A nanobody against the ribonuclease P protein component from Eubacteriales

The binder covers a helix of the target, the strand that follows it and neighbouring parts of the sheet. Every structure and binding outcome here comes from computation, not measurement.

Target sequence: MAKTFSLKKANRLRKNRDFQIVYHRGRSQGSPLMALIARKSRYGYRVGFTCGKKVGNSVTRNRARRLMKENFRLMQGRIVGNWDMVFVGRAPIRDADFKAVGQSMEKLLLKAGIFK

Starting nanobody: QVQLAESGGGLVQAGGSLRLSCAASGRTSSLYFMGWFRQAPGKERDFVAGINLLIDKTYYADSVKGRFTITRDNYKNTLYLQMDSLKPEDTAVYYCKGPEMLPGGSGTRHVWGQGTLVTVSS

Structure prediction before any mutation:
Amino acid sequence: MAKTFSLKKANRLRKNRDFQIVYHRGRSQGSPLMALIARKSRYGYRVGFTCGKKVGNSVTRNRARRLMKENFRLMQGRIVGNWDMVFVGRAPIRDADFKAVGQSMEKLLLKAGIFK
Amino acid sequence: QVQLAESGGGLVQAGGSLRLSCAASGRTSSLYFMGWFRQAPGKERDFVAGINLLIDKTYYADSVKGRFTITRDNYKNTLYLQMDSLKPEDTAVYYCKGPEMLPGGSGTRHVWGQGTLVTVSS
């Protein structure tokens, strides 16, 4: 059960090089709470979570990142194909709860063709 | 739509410095990243340096770390590349790139400038 929902190291973007490649080569999907930038990859999927400075102080930004990470962790089984993805929290995310973040995330992943 | 225009290229001796500018115009609020790329004759375009405009985080290729610095003037919508300790292998056409989010928040248009030539003599 715990392993089915874990977001493993292999599924995280960690290197600055990988982030900048997603930003300059990827395609974006935007919503009020967050943006998704994604590109096709060769093997599996990797995800990163970041926040813009307008979201708030470090405590507020860390909460927003956790909400995005926890929602993605629970829905990652629905991914179709191989993708590098970055979610960027936008200012309104500071006032969003877990459910609102998840609904926004699901919609972006559907629009990007990452969920079927 | 966004347009990008580079300037500041030229001839400089090895060890010298040069500052490139990339002026963005049009729908500039839709840009989420800006970057510098370079292409030497017969080679592919290589990433040099860039900035995520949503979080103000900069990125550098290993070959230029410590020598090149990216900065920007948000009022003028201009990205700068300060190039110090230039080497002959830095000789290339330098391009500015800015992926923009399409209206409605769905999709990206990848925009390139026309390039500016940097020649570093030994």

Numbering is sequential along each chain, not by an antibody scheme. Initially, the binder's CDR1, CDR2 and framework meet the target helix around Tyr23 and His24, CDR2 reaches the sheet, and CDR3 runs along target Ser28 to Gly30. Each variant is made from, and compared with, the working design, the best so far.

(1) Following Ser106→Thr, the complex shows essentially unchanged predicted binding. This CDR3 serine hydrogen-bonds to target Gln29, whereas threonine only grazes it, suggesting that the bond is dispensable. Serine stays.

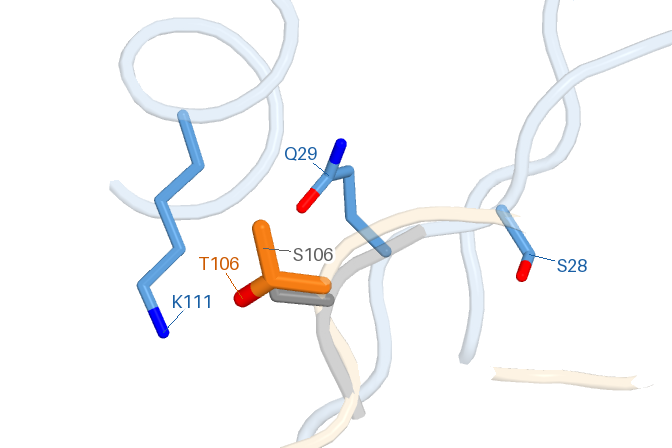
Ser106→Thr beside target Ser28, Gln29 and Lys111, with the old side chain gray, the new one orange and target residues blue. Each close-up shows one of several predicted models, with close polar atoms joined by dashes; the text follows the consensus of the predictions, so the two can differ.

(2) Once Gly105→Asp is made, the predicted interaction is severely undermined. The CDR3 glycine forms a main-chain hydrogen bond with target Gly30. The variant cannot be placed reliably, but a charged side chain may be hard to accommodate where the backbones meet.

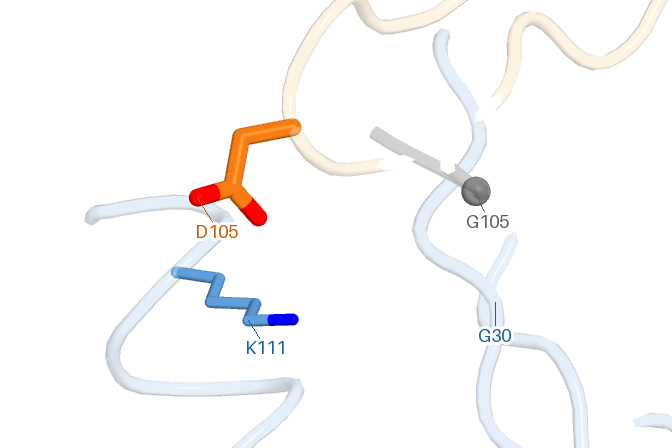
Gly105→Asp overlaid on the earlier pose, near target Gly30 and Lys111.

(3) Predicted affinity after Gly107→Ala stands far below that of the working design. The backbone of this CDR3 glycine hydrogen-bonds to target Ser28, partly through main-chain pairing. An added methyl group may disturb that close approach, although no dependable pose emerges to show it.

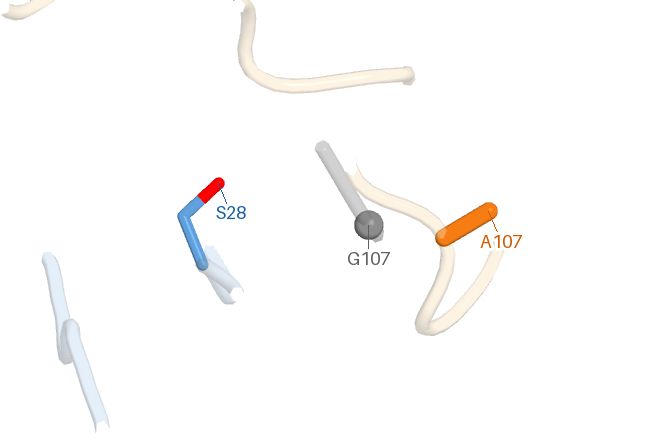
Gly107→Ala beside target Ser28.

(4) Taken alone, Tyr32→Arg is predicted to bind much less tightly. The CDR1 ring lies against target Tyr23, Ser28 and Ile37. Arginine's placement is uncertain, but its charge plausibly suits this largely nonpolar patch poorly.

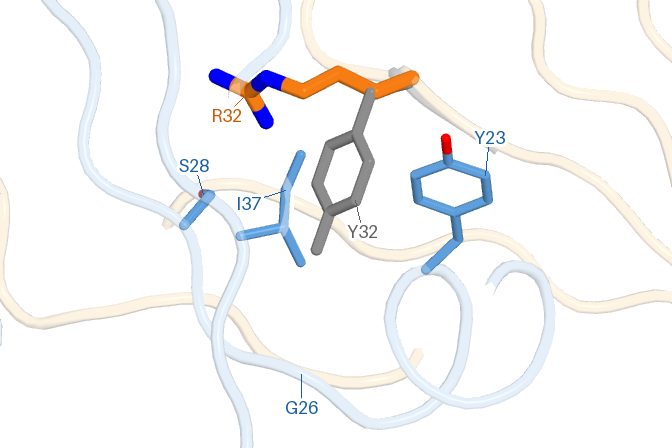
Tyr32→Arg overlaid on the earlier pose, with target Tyr23, Gly26, Ser28 and Ile37.

(5) The Pro99→Arg form grips the target far less tightly in the model, with no reliable pose. This CDR3 proline only brushes target Tyr23 and His24, so lost contacts explain little. A long cation may be unwelcome near target Arg25 and Arg27.

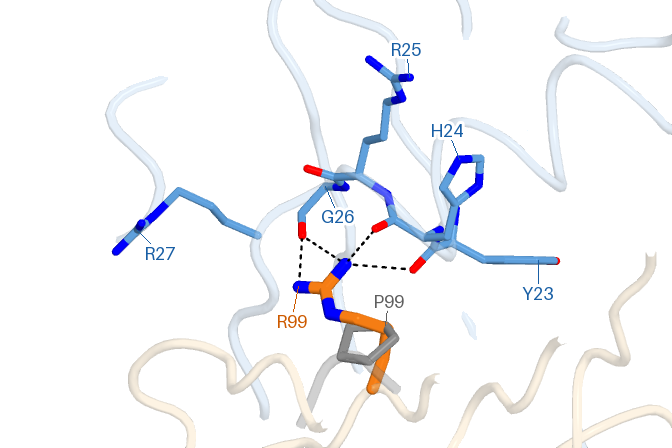
Pro99→Arg beside the target segment from Tyr23 to Arg27.

(6) Thr108→Ile greatly weakens predicted binding and leaves the pose unresolved. The CDR3 threonine hydrogen-bonds to both backbone and side chain of target Ser28. Isoleucine is similarly branched but lacks the hydroxyl, which probably accounts for the loss.

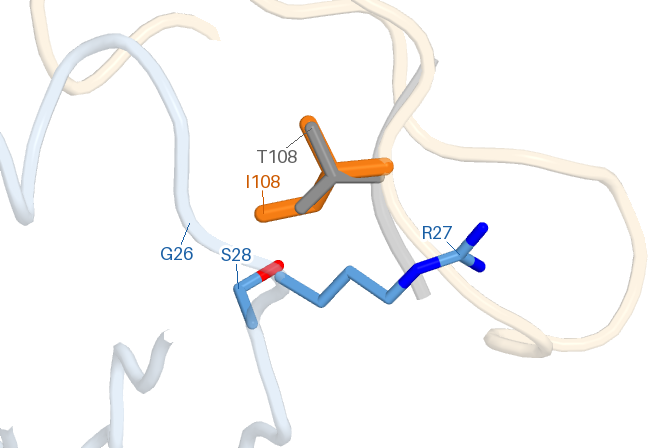
Thr108→Ile overlaid on the earlier pose, with target Gly26, Arg27 and Ser28.

(7) Following Asn52→Met, the complex shows improved predicted binding. This CDR2 position gives up a hydrogen bond to target Tyr23 but still rests against it, while binder Met101 leaves target Ser28. A flexible, nonpolar chain may suit the ring better than an amide does. The variant becomes the working design.

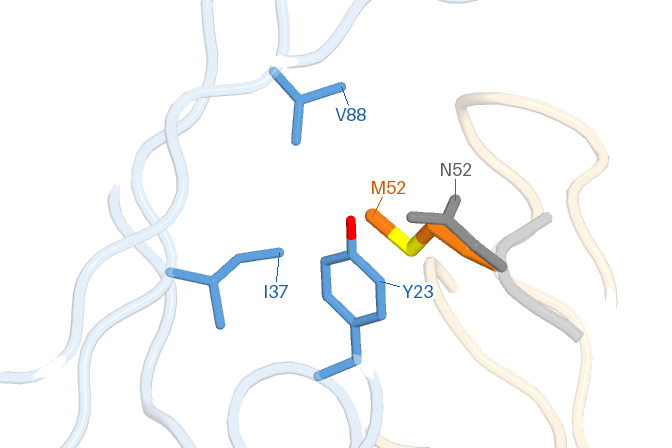
Asn52→Met with target Tyr23, Ile37 and Val88.

(8) Once Tyr32→Ile + Leu54→Trp are made, the predicted interaction is greatly strengthened. In CDR2, Leu54 meets only target Val88, whereas tryptophan also covers Ala35 and Ile37, a hydrophobic patch suited to a broad ring. Binder Ile32 loses the tyrosine's hydrogen bond to the target Gly26 backbone and only skims Ser28 and Ile37. The contacts point to tryptophan, but this pair alone cannot assign credit. Both are carried forward.

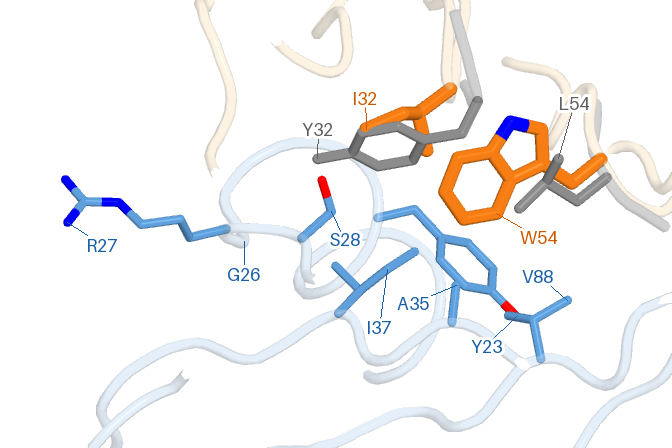
Tyr32→Ile + Leu54→Trp with target Tyr23, Gly26, Ser28, Ala35, Ile37 and Val88.

(9) Predicted affinity after Tyr59→Leu + Gly107→Arg falls far below that of the working design, and no trustworthy pose results. Tyr59 of CDR2 spans target Asn16, Phe19, Gln20 and Tyr23, which leucine would struggle to cover. Arginine adds bulk where CDR3 pairs with target Ser28. Either could be responsible.

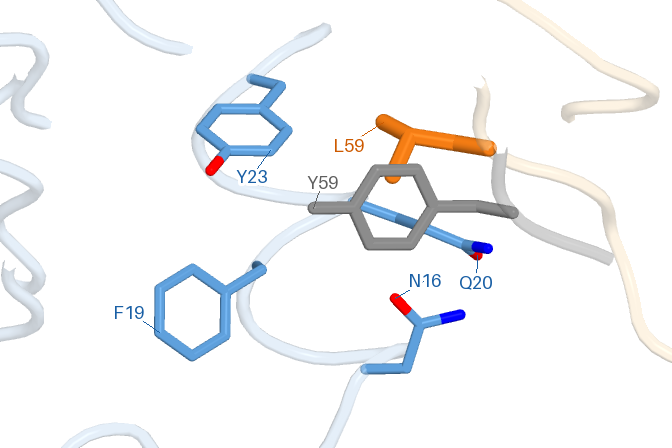
Tyr59→Leu with target Asn16, Phe19, Gln20 and Tyr23.

(10) The Ile32→Tyr variant is expected to bind more tightly and becomes the working design. The restored ring settles on target Ser28 and Ile37, which isoleucine hardly reaches, and binder Met101 regains the contact with target Gly30 lost in variant 8. This reversion isolates Leu54→Trp as the source of the earlier gain.

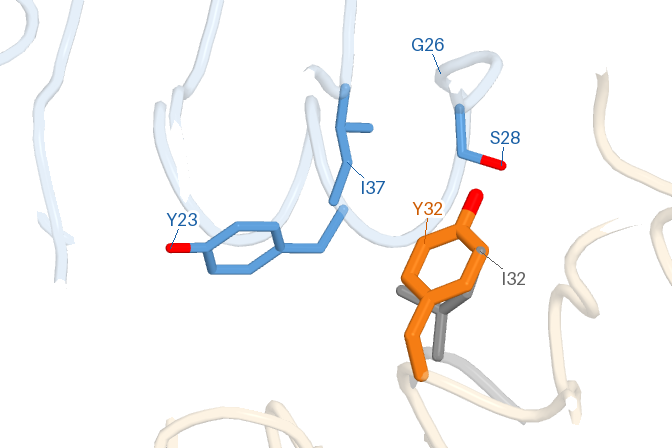
Ile32→Tyr with target Tyr23, Gly26, Ser28 and Ile37.

(11) The Pro99→Ala + Gly107→Ser form is modelled to grip about as tightly, and is not adopted. Binder Ala99 remains peripheral, while Ser107 loses the hydrogen bonds to target Ser28. Bonds from binder Ser106 to target Gln29 and from binder His110 to the target His24 backbone also disappear. New contacts may compensate: binder Asp56 meets target Lys53, Met101 meets target Ser28, and Lys97 adds a hydrogen bond to target His24. Glycine at 107 is thus not always required.

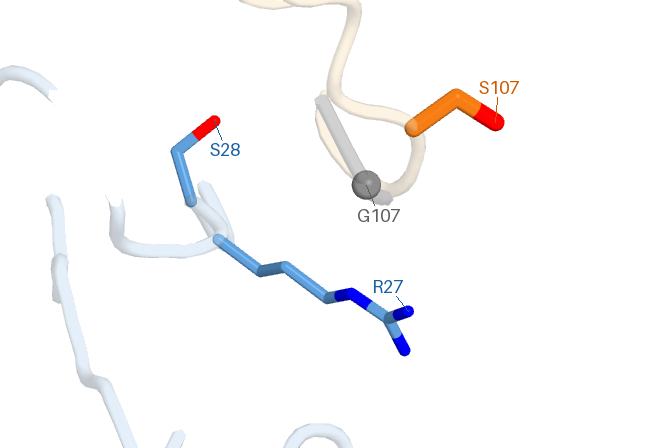
Gly107→Ser with target Arg27 and Ser28.

(12) Thr108→Ile, now in the current working design, sharply weakens predicted binding. Isoleucine leans on target Arg27 and Ser28 but makes neither of threonine's hydrogen bonds, and nearby CDR3 contacts with target Gln29 and Gly30 are lost. Nonpolar contact apparently cannot replace this polar anchor.

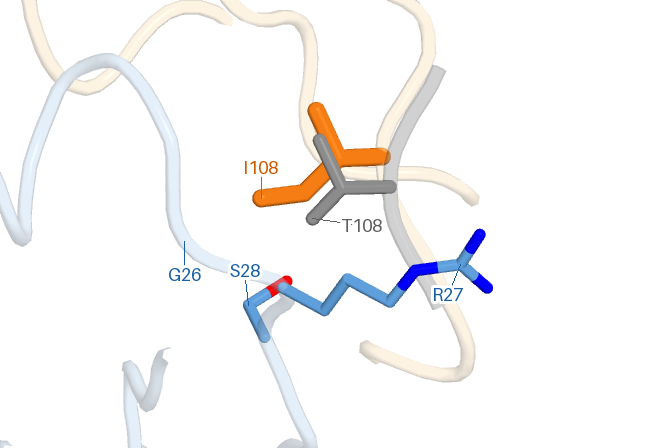
Thr108→Ile with target Gly26, Arg27 and Ser28.

(13) Following Met52→Phe, the complex shows impaired predicted binding. Phenylalanine keeps target Tyr23 and adds Ile37 and Val88, but binder Ile55 loses target Thr50 and Cys51. The rigid ring may displace its CDR2 neighbour, outweighing its own gains. Methionine stays.

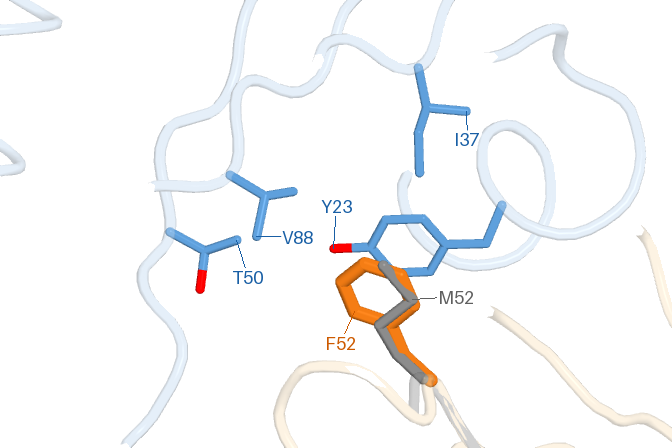
Met52→Phe with target Tyr23, Ile37, Thr50 and Val88.

(14) Once Tyr59→Phe + Thr108→Pro are made, the predicted interaction is heavily undermined. Binder Phe59 retains the tyrosine's contacts along the helix. Pro108, having neither hydroxyl nor backbone NH, loses the bonds to target Ser28 and rests on Arg27. Binder Gly105 also loses its pairing with target Gly30, and binder Trp54 leaves target Ile37. Proline is the likelier cause, though it is not tested alone.

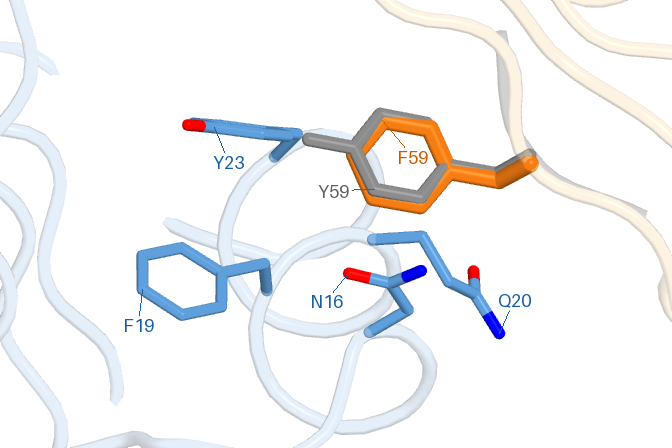
Tyr59→Phe with target Asn16, Phe19, Gln20 and Tyr23.

(15) Predicted affinity after Trp54→Leu + Ser106→Thr stands far below that of the working design. Leucine keeps target Val88 but uncovers Ala35 and Ile37, and threonine again drops the bond to target Gln29. Since Ser106→Thr alone changes little in variant 1, losing tryptophan probably dominates.

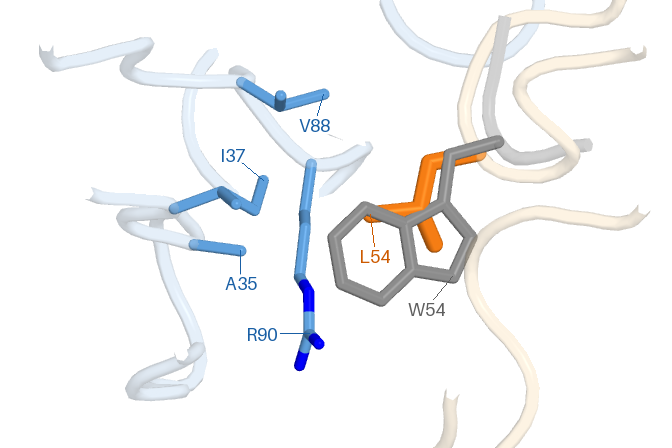
Trp54→Leu with target Ala35, Ile37, Val88 and Arg90.

(16) The Phe33→Tyr + Gly107→Ser variant is expected to bind much less tightly. In CDR1, Tyr33 meets target Tyr23 and His24 just as phenylalanine does. Binder Ser107 loses the bonds to target Ser28, and binder Ser106 its bond to target Gln29, without the new contacts of variant 11. The added ring hydroxyl may fit poorly, or Ser107 may depend on Ala99; the contacts do not decide.

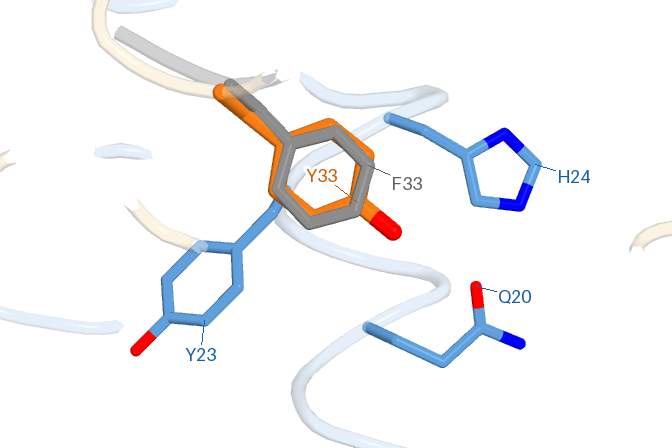
Phe33→Tyr with target Gln20, Tyr23 and His24.

The best design overall is variant 10, which differs from the start by Asn52→Met + Leu54→Trp. It has a confidently modelled interface and is predicted to bind far better.

Final nanobody: QVQLAESGGGLVQAGGSLRLSCAASGRTSSLYFMGWFRQAPGKERDFVAGIMLWIDKTYYADSVKGRFTITRDNYKNTLYLQMDSLKPEDTAVYYCKGPEMLPGGSGTRHVWGQGTLVTVSS

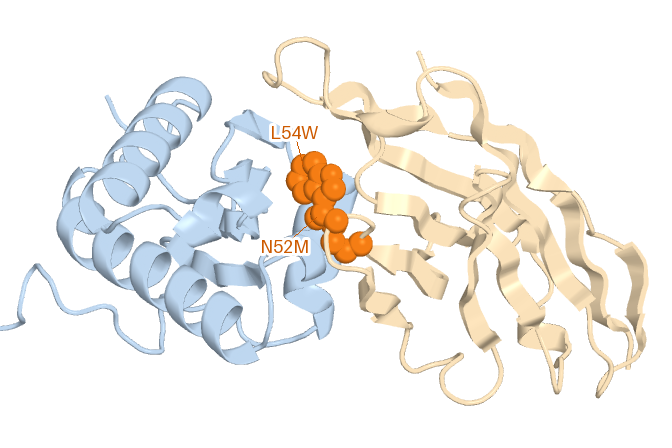
The final complex, with the target pale blue, the binder pale orange and side chains differing from the start as orange spheres.

On the nonpolar part of this target, the predictions favor tryptophan at binder position 54 over target Ala35, Ile37 and Val88, and tyrosine at 32 against target Ser28 and Ile37. At 52, flexible methionine on target Tyr23 is preferred to asparagine or phenylalanine. Binder Phe33 and Tyr59 cover the helix, Ile55 meets target Thr50 to Gly52, and Lys97 and His110 bond to the target backbone near His24, although none is varied alone.

Along target Ser28 to Gly30, the predictions favor a close, hydrogen-bonded CDR3, with threonine at 108 and glycine at 105 and, most safely, at 107. Position 106 accepts serine or threonine. They disfavor arginine at 32 or 99, aspartate at 105, alanine at 107, loss of the hydroxyl at 108, and bulk at 52 that costs a neighbour its contacts.